Changing a nanobody against an IraD/Gp25-like protein

The target is a bacterial IraD/Gp25-like domain-containing protein.

Target sequence: MDSARVYGRGMAFPPRVGADGRIAWSEGEPNVREAIRIVLSTEPGERLRLPAFGAGLRRFLFEPNTLATHTLIRQTIAEALKRWEPRIQVEAVEVQVDEADAESALATITYRLVATQVQERVSLRVGVSA

Starting nanobody, numbered sequentially along the chain: DVQLQASGGGSVQAGGSLRLSCVASQNIFGLLGMGWYRQVPGSQRERVALIGLDRTKYAGSVEGRFTISRDNAKNSIYLQMNNLKPEDSAVYYCRAFLFGVYWGQGTQVTVSS

Predicted starting complex, target first:
Amino acid sequence: MDSARVYGRGMAFPPRVGADGRIAWSEGEPNVREAIRIVLSTEPGERLRLPAFGAGLRRFLFEPNTLATHTLIRQTIAEALKRWEPRIQVEAVEVQVDEADAESALATITYRLVATQVQERVSLRVGVSA
Amino acid sequence: DVQLQASGGGSVQAGGSLRLSCVASQNIFGLLGMGWYRQVPGSQRERVALIGLDRTKYAGSVEGRFTISRDNAKNSIYLQMNNLKPEDSAVYYCRAFLFGVYWGQGTQVTVSS
């Protein structure tokens, strides 16, 4: 499959041709960290031209901040990144009550960049205020 | 970053009404979880109301008197507060639950006996 037609492979948007006629790859492509945040903050159906895109983490807002909810959040994050961000291999997703905010679950994602094999981490908060 | 601007506070006698507004600095789609909180000096901030994708939730102390609503075209949420009581006096804050902790500046509500 042509990588330019697979939005989840690190090319969230098609490359652009700059004013000088050159390809503007780096200007049109979000970095990996930003792409992870975009995928995880997007609800399916929110993008009219790509309604399957996103993770659906906002649905947990009314769920209790329990181990069972954390398991579902972890699975949702891993599945969304596997589908929509091919530049990484997700190695772990850990979810726990946010010590600074009992109405949030803190998700920590450990991933490896496929191209460089460098391991990285990113964290985000999911609202869980049942 | 999302910036939130809360307004509509003021002074009112018990039994009166006020409507708070919170405007977001970015396009907020109808899918964003948001809420209203309040705080009196010396106490922790308490949850008043939440609005999510398809439902709302209220603190027991305000249920039936307060209504949270959303206007996606104006990037805003509102808190209609009816039958206000002196114990509702507080600084009211709005919050967004997008992948970070985002709070608006507070707006003072003062309810006199």
């Amino acid at each position: 499959m042509d990588s330019a037609r697979v939005y989840g492979r690190g090319m969230a948007f098609p490359p652009r041709v700059g004013a000088d006629g050159r390809i503007a790859w780096s200007e049109g492509e979000p970095n990996v960290r930003e792409a992870i945040r975009i995928v995880l903050s997007t609800e399916p159906g929110e993008r009219l031209r790509l309604p399957a895109f996103g993770a659906g983490l906002r649905r947990f807002l009314f769920e209790p901040n329990t181990l069972a909810t954390h398991t579902l959040i972890r699975q949702t994050i891993a599945e969304a990144l596997k589908r929509w961000e091919p530049r990484i291999q997700v190695e772990a997703v850990e979810v726990q009550v946010d010590e600074a905010d009992a109405e949030s679950a803190l998700a920590t994602i450990t991933y490896r960049l496929v191209a460089t094999q460098v391991q990285e981490r990113v964290s985000l908060r999911v609202g869980v205020s049942a | 970053d999302v910036q939130l601007q809360a307004s509509g506070g003021g002074s009112v006698q018990a039994g009166g009404s006020l409507r708070l507004s919170c405007v977001a600095s970015q396009n907020i789609f109808g899918l964003l979880g948001m809420g209203w909180y309040r705080q009196v000096p010396g106490s922790q901030r308490e949850r008043v109301a939440l609005i999510g994708l398809d439902r709302t939730k209220y603190a027991g102390s305000v249920e039936g008197r307060f209504t949270i609503s959303r206007d996606n075209a104006k990037n805003s949420i509102y808190l209609q507060m009816n039958n206000l009581k002196p114990e509702d006096s507080a600084v009211y804050y709005c919050r967004a639950f997008l992948f970070g902790v985002y709070w608006g500046q507070g707006t003072q509500v003062t309810v006199s006996s």

All structures and binding effects described here were predicted by computation, and none was measured.

The first mutant combined L53G in CDR2 with V101W in CDR3. The binder's Leu53 had only grazed the target's Glu43 and Arg58, and Val101 had been similarly loose against target Asp101 and Arg125. This mutant was predicted to bind far better than the start and became the incumbent, the design to beat. Gly53 remained peripheral, while Trp101 packed on target Glu103. The broad indole ring probably reached surface that valine could not, although the two changes were not tested separately.

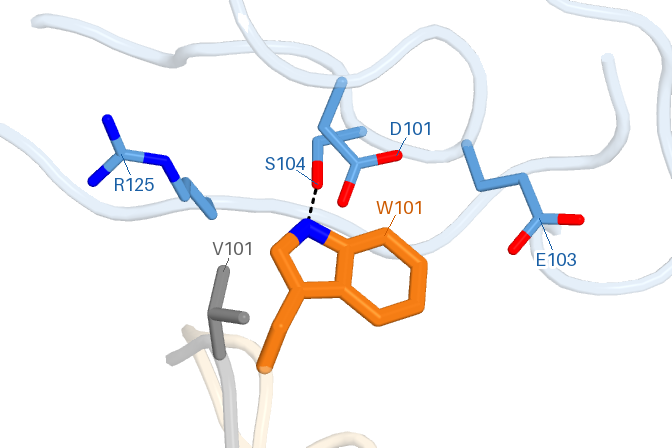
V101W near target Asp101, Glu103, Ser104 and Arg125, with the old side chain gray, the new one orange and target residues blue. Only one of the repeated predictions is pictured each time, with dashes for its possible hydrogen bonds; the text follows the consensus of the predictions, so the two can differ.

The next mutant carried L50Y and T56D in CDR2 and F99M in CDR3. Leu50 had rested on the target's Leu61 and Phe62, Thr56 had brushed Phe62, and Phe99 had packed on target Leu40, Ser41 and Leu124. The predicted effect was strongly negative. Tyr50 and Asp56 touched the same residues as their predecessors, but Met99 kept only Ser41. Losing hydrophobic contact with the target's leucines may have contributed, as may the bulkier residue at 50.

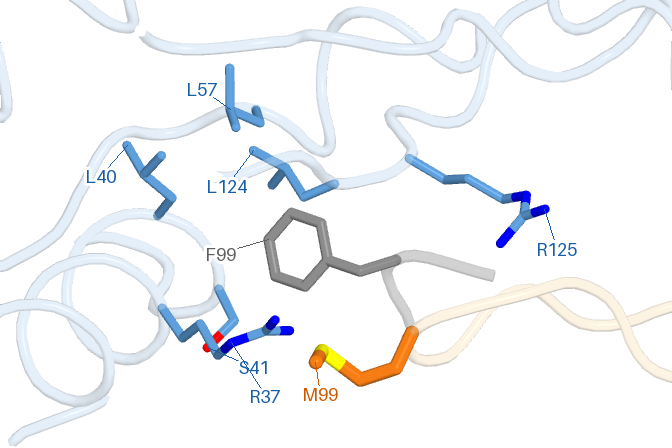
F99M with target Leu40, Ser41 and Leu124.

F99L, made alone, replaced the same ring that lay against target Leu40, Ser41 and Leu124. The mutant was expected to be a stronger binder and became the incumbent. Leu99 kept those partners and added target Arg37, while the binder's Leu98 and Leu32 gained packing on target Ser41 and Glu43, respectively. A smaller but still hydrophobic side chain may have let the loops settle closer.

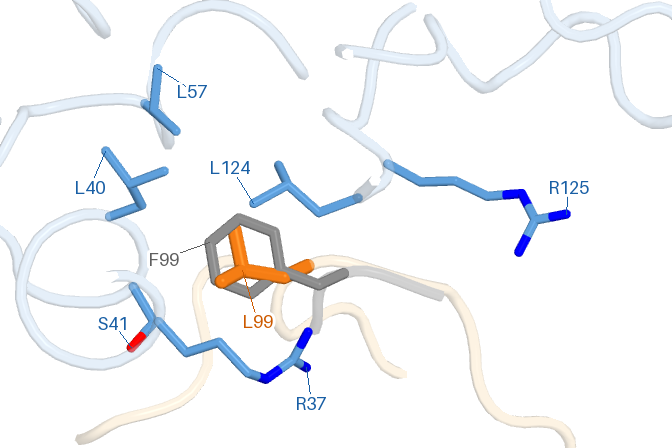
F99L with target Arg37, Leu40, Ser41 and Leu124.

R55G and K57Y altered CDR2 residues that had both leaned on the target's Phe62. This mutant was predicted to bind far worse. No reliable complex could be modelled, so its contacts were unknown. The long aliphatic stems of arginine and lysine can cover an aromatic ring, and that cover may have been lost.

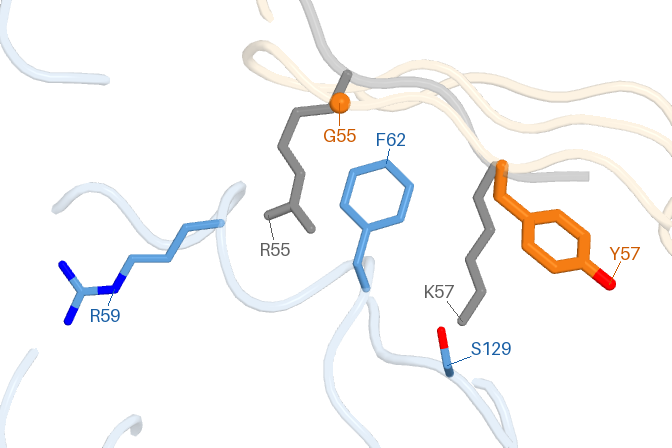
R55G and K57Y near target Arg59, Phe62 and Ser129.

G52M in CDR2 was paired with L99E. Gly52 had hardly reached the target's Arg58 and Phe62, whereas Leu99 had sat among target Arg37, Leu40, Ser41 and Leu124. A weaker binder was expected. Met52 packed on Arg58, Leu61 and Phe62, but the nanobody shifted and its Leu32 lost a backbone hydrogen bond to Arg58. Glu99 hydrogen-bonded to Ser41 and left the leucines. A carboxylate probably suited that greasy patch poorly, and methionine may have pushed the binder aside.

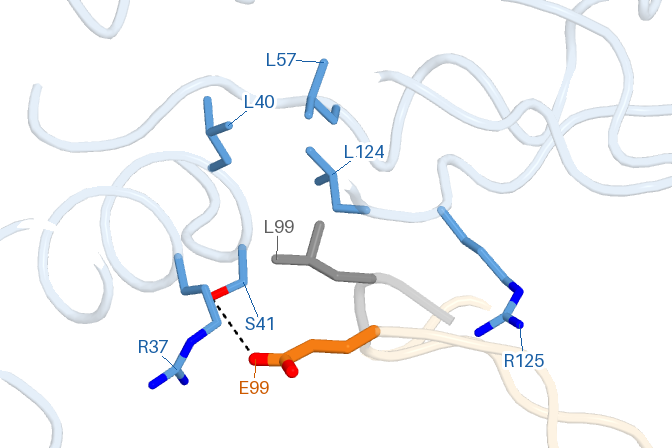
L99E with target Arg37, Leu40, Ser41 and Leu124.

Another mutant brought together G30L in CDR1, G52A and F97D in CDR3. Gly30 had skimmed the target's Ser41 and Glu46, and Gly52 its Arg58 and Phe62, while Phe97 had packed on target Leu61, Arg125, Val126 and Gly127. The predicted effect was positive, and all three changes were carried forward. Leu30 made little contact, Ala52 packed on Arg58 and Phe62, and Asp97 scarcely met Leu61. The binder's Leu99 and Gly100 now formed backbone-to-backbone hydrogen bonds with Arg125, and Leu98 bonded through its backbone to target Arg37, although salt bridges to target Glu103 were lost. Removing the ring may have let CDR3 approach the target's strand, but no change could be credited individually.

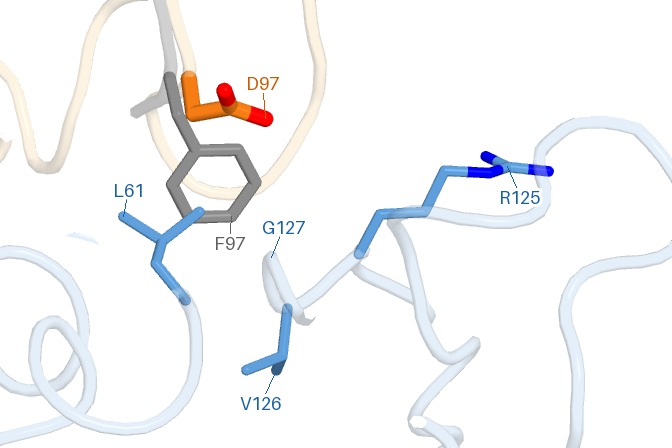
F97D with target Leu61, Arg125, Val126 and Gly127.

L32Y changed a CDR1 residue that had packed on the target's Arg58 and hydrogen-bonded to it through the backbone. The mutant was predicted to bind much worse. Tyr32 lost the bond and barely reached Arg58, and the binder's Leu99 lost its backbone pairing with target Arg125. The ring was probably too large to sit where leucine had.

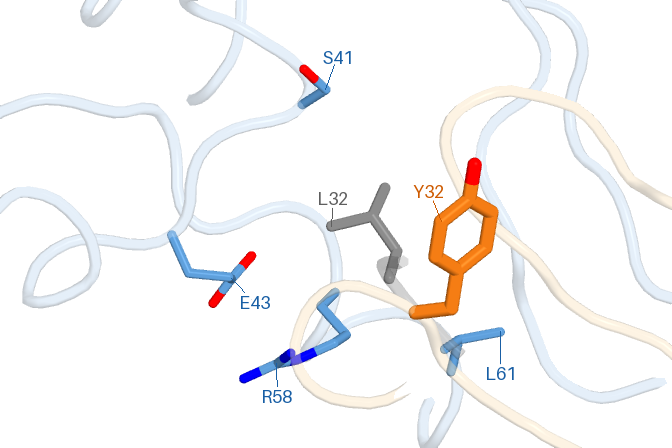
L32Y with target Ser41, Glu43, Arg58 and Leu61.

L99I exchanged one isomer for another. Leu99 had packed on target Arg37, Leu40, Ser41 and Leu124 and paired with the backbone of Arg125. The predicted effect was large and negative. Ile99 still touched Leu40, Ser41 and Leu124, but lost the pairing and took over the backbone bond to Arg37 from the binder's Leu98. Isoleucine branches next to the main chain, which may have distorted the loop. Hydrophobicity alone did not seem sufficient here.

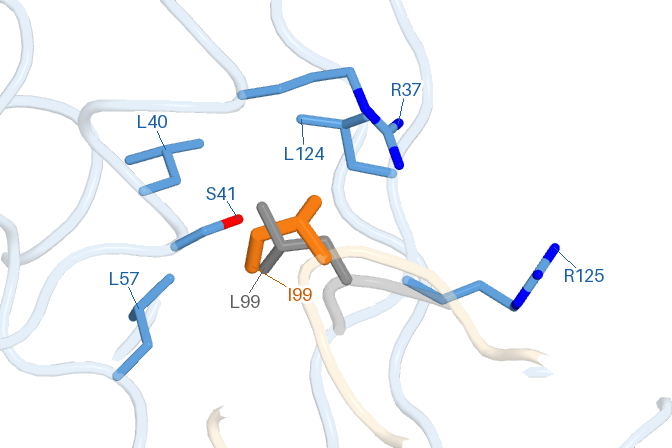
L99I with target Arg37, Leu40, Ser41, Leu124 and Arg125.

L32I and R55K were both conservative changes, at binder residues that had contacted the target's Arg58 and Phe62, respectively. This mutant was expected to be a weaker binder. Ile32 kept the packing and backbone bond to Arg58 and added target Ser41, while Lys55 stayed on Phe62. The contacts did not explain the decline.

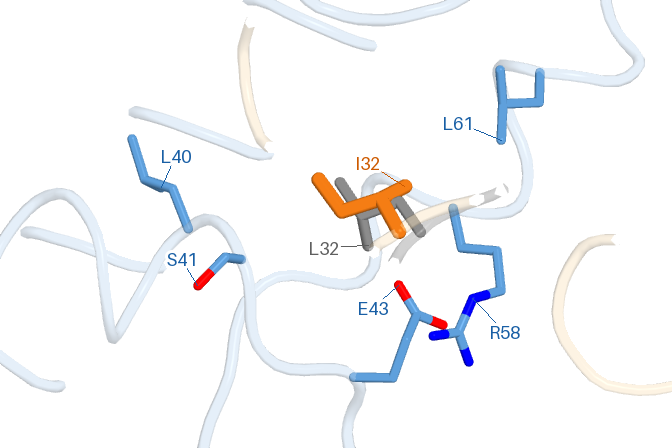
L32I with target Leu40, Ser41, Glu43, Arg58 and Leu61.

L50F enlarged the binder side chain that had spanned target Leu61 and Phe62. Predicted binding was far worse. Phe50 held only Leu61, the framework's Arg47 lost its hydrogen bond to target Ser129, and the binder's Leu99 came unpaired from target Arg125. A new salt bridge from Arg47 to target Glu103 did not compensate. The rigid ring probably fitted this hydrophobic patch less well than leucine.

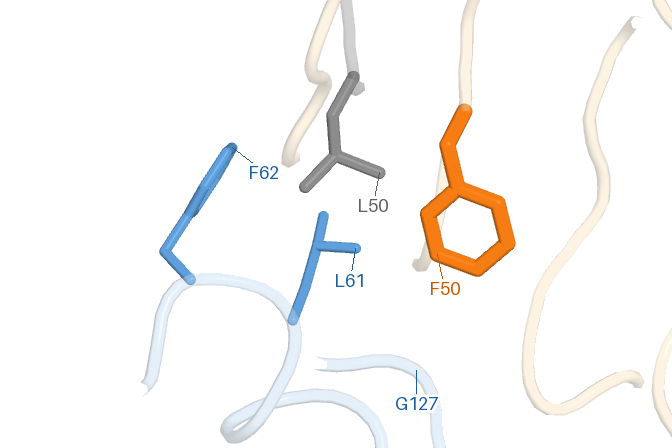
L50F with target Leu61, Phe62 and Gly127.

K57E reversed the charge of a binder residue that had lain on target Phe62 and hydrogen-bonded to Ser129. The predicted effect was essentially neutral, and the incumbent kept its lysine. Glu57 remained on Phe62 without the hydrogen bond. Elsewhere, the binder's Arg47 and Arg95 gained salt bridges to target Glu103, while Leu99 lost its pairing with target Arg125. Gains and losses may have cancelled, and a positive charge at 57 appeared dispensable.

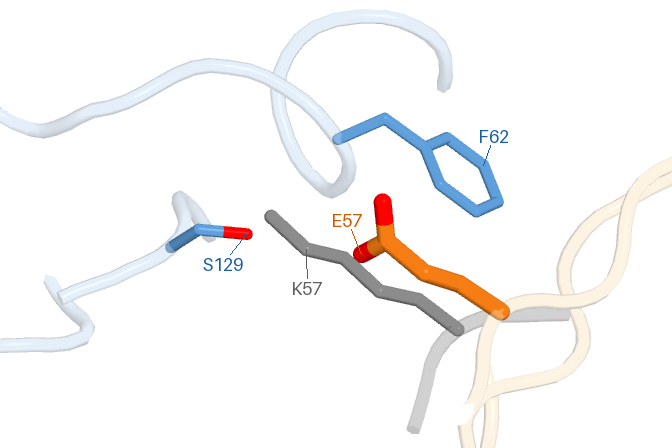
K57E with target Phe62 and Ser129.

A52Y, L98F and L99G came next. Ala52 had nestled against the target's Arg58 and Phe62, the Leu98 backbone had bonded to target Arg37, and Leu99 had filled the patch around target Leu40 and Leu124. The mutant was expected to be a far weaker binder. Its placement on the target was too uncertain to interpret. Crowding at 52 and an emptied site at 99 were both plausible causes.

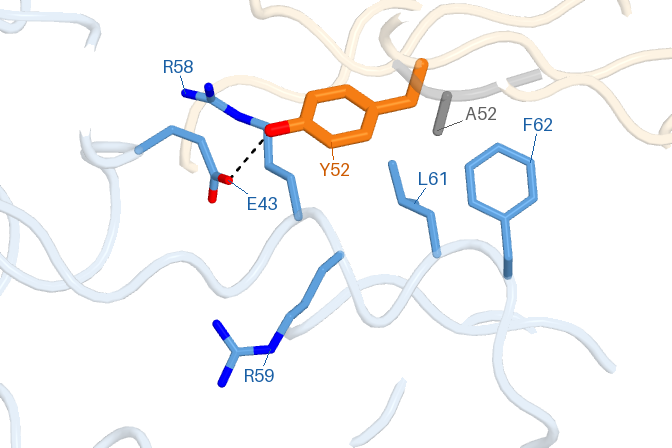
A52Y near target Arg58, Leu61 and Phe62.

L50Y returned, now with K57R. Leu50 had contacted the target's Leu61 and Phe62, and Lys57 its Phe62 and Ser129. The predicted effect was sharply negative. The nanobody moved, leaving Tyr50 on target Leu61 and Gly127 and Arg57 on Leu61. Neither held Phe62, and the binder's Leu32 left target Arg58. As with phenylalanine, a ring at 50 may have been hard to accommodate, though arginine could have shared the blame.

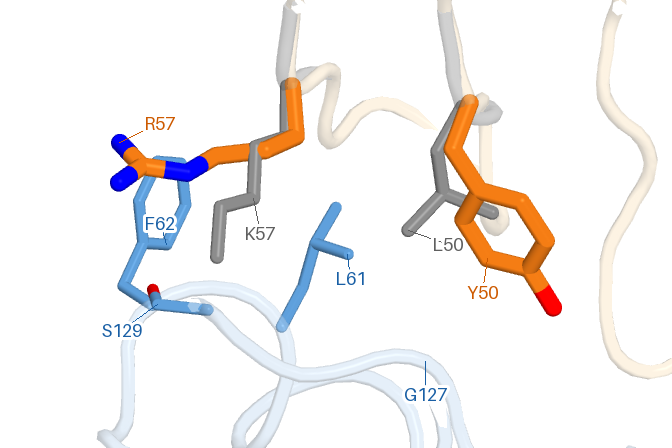
L50Y and K57R with target Leu61, Phe62, Gly127 and Ser129.

L32G and R95I removed the binder leucine that had packed on target Arg58 and the CDR3 arginine that had formed a salt bridge with target Asp101. This mutant was predicted to bind far worse, and no dependable pose emerged. Glycine offers no side chain for packing and isoleucine no charge, so either loss could have mattered.

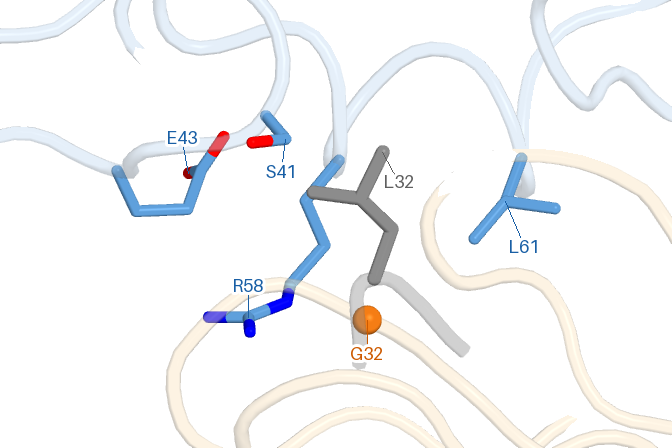
L32G near target Ser41, Glu43, Arg58 and Leu61.

L31F in CDR1 accompanied L99F, a return to the starting residue. Leu31 had bonded through its backbone to target Arg58, and Leu99 had packed around target Leu40 and Leu124 while pairing with Arg125. A much weaker binder was expected. Phe31 kept its bond and Phe99 even reached target Leu57, but the binder's Leu99 and Gly100 pairing with Arg125 was gone, as was the Leu98 bond to target Arg37. The ring at 99 may have held the loop away, in keeping with the earlier preference for leucine.

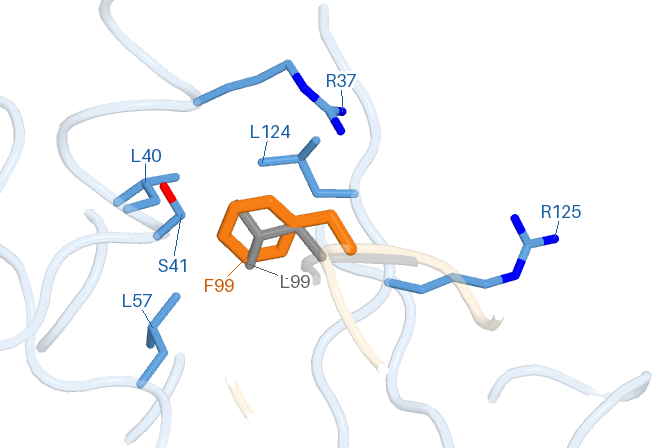
L99F with target Arg37, Leu40, Ser41, Leu57, Leu124 and Arg125.

L32T, L50F and D97F were made together. Leu32 had contacted target Arg58, Leu50 had covered target Leu61 and Phe62, and Asp97 had only brushed Leu61. The mutant was predicted to bind worse. Phe97 recovered its packing on target Leu61, Arg125, Val126 and Gly127, and Phe50 touched Leu61 and Phe62. Thr32, however, kept only its backbone bond to Arg58, and the binder's Leu31 lost its own. The added aromatic contact apparently did not offset a looser CDR1.

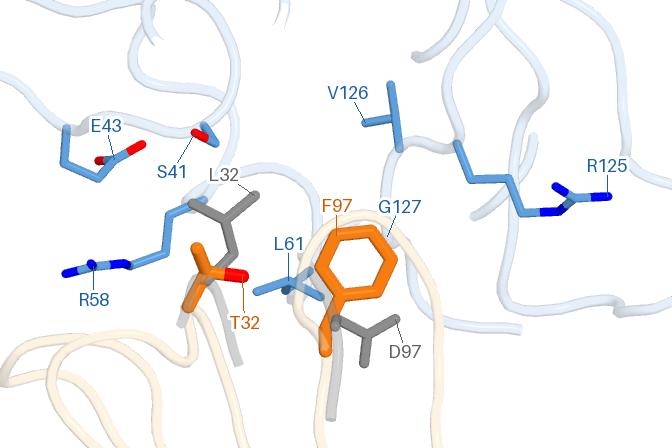
L32T and D97F with target Arg58, Leu61, Arg125, Val126 and Gly127.

The best design overall carried G30L, G52A, L53G, F97D, F99L and V101W. It was predicted to bind far better than the start, with a confidently modelled interface.

Final sequence: DVQLQASGGGSVQAGGSLRLSCVASQNIFLLLGMGWYRQVPGSQRERVALIAGDRTKYAGSVEGRFTISRDNAKNSIYLQMNNLKPEDSAVYYCRADLLGWYWGQGTQVTVSS

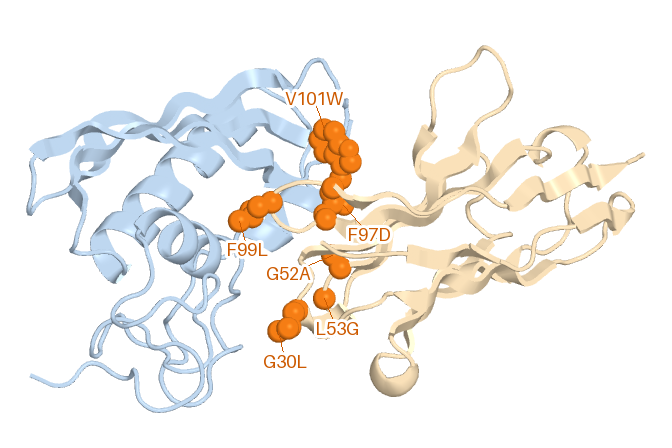
The whole final complex, with the target pale blue, the binder pale orange and side chains that differ from the start as orange spheres.

Against this target, the predictions favored close fit over added bulk. Binder position 99 did best with leucine, packed on target Arg37, Leu40, Ser41 and Leu124, with the backbone at 99 and 100 paired to Arg125. Leucine was also preferred at 32, where it lay on target Arg58 and joined binder Leu31 in backbone bonding to that residue. The target's Leu61 and Phe62 were best served by leucine at 50, with a small alanine at 52 and the long side chains at 55 and 57 also covering Phe62.

The favored design placed tryptophan at 101 against target Asp98, Asp101, Ser104 and Arg125. It met the acidic Asp101 and Glu103 with the binder's Arg95, Tyr37 and Arg47, though extra salt bridges to Glu103 did not reliably help. The predictions argued against aromatic rings at 32 and 50 and against isoleucine or phenylalanine at 99. Less certainly, because these came with other changes, they disfavored large residues at 52, a charge at 99, and glycine at 32, 55 or 99.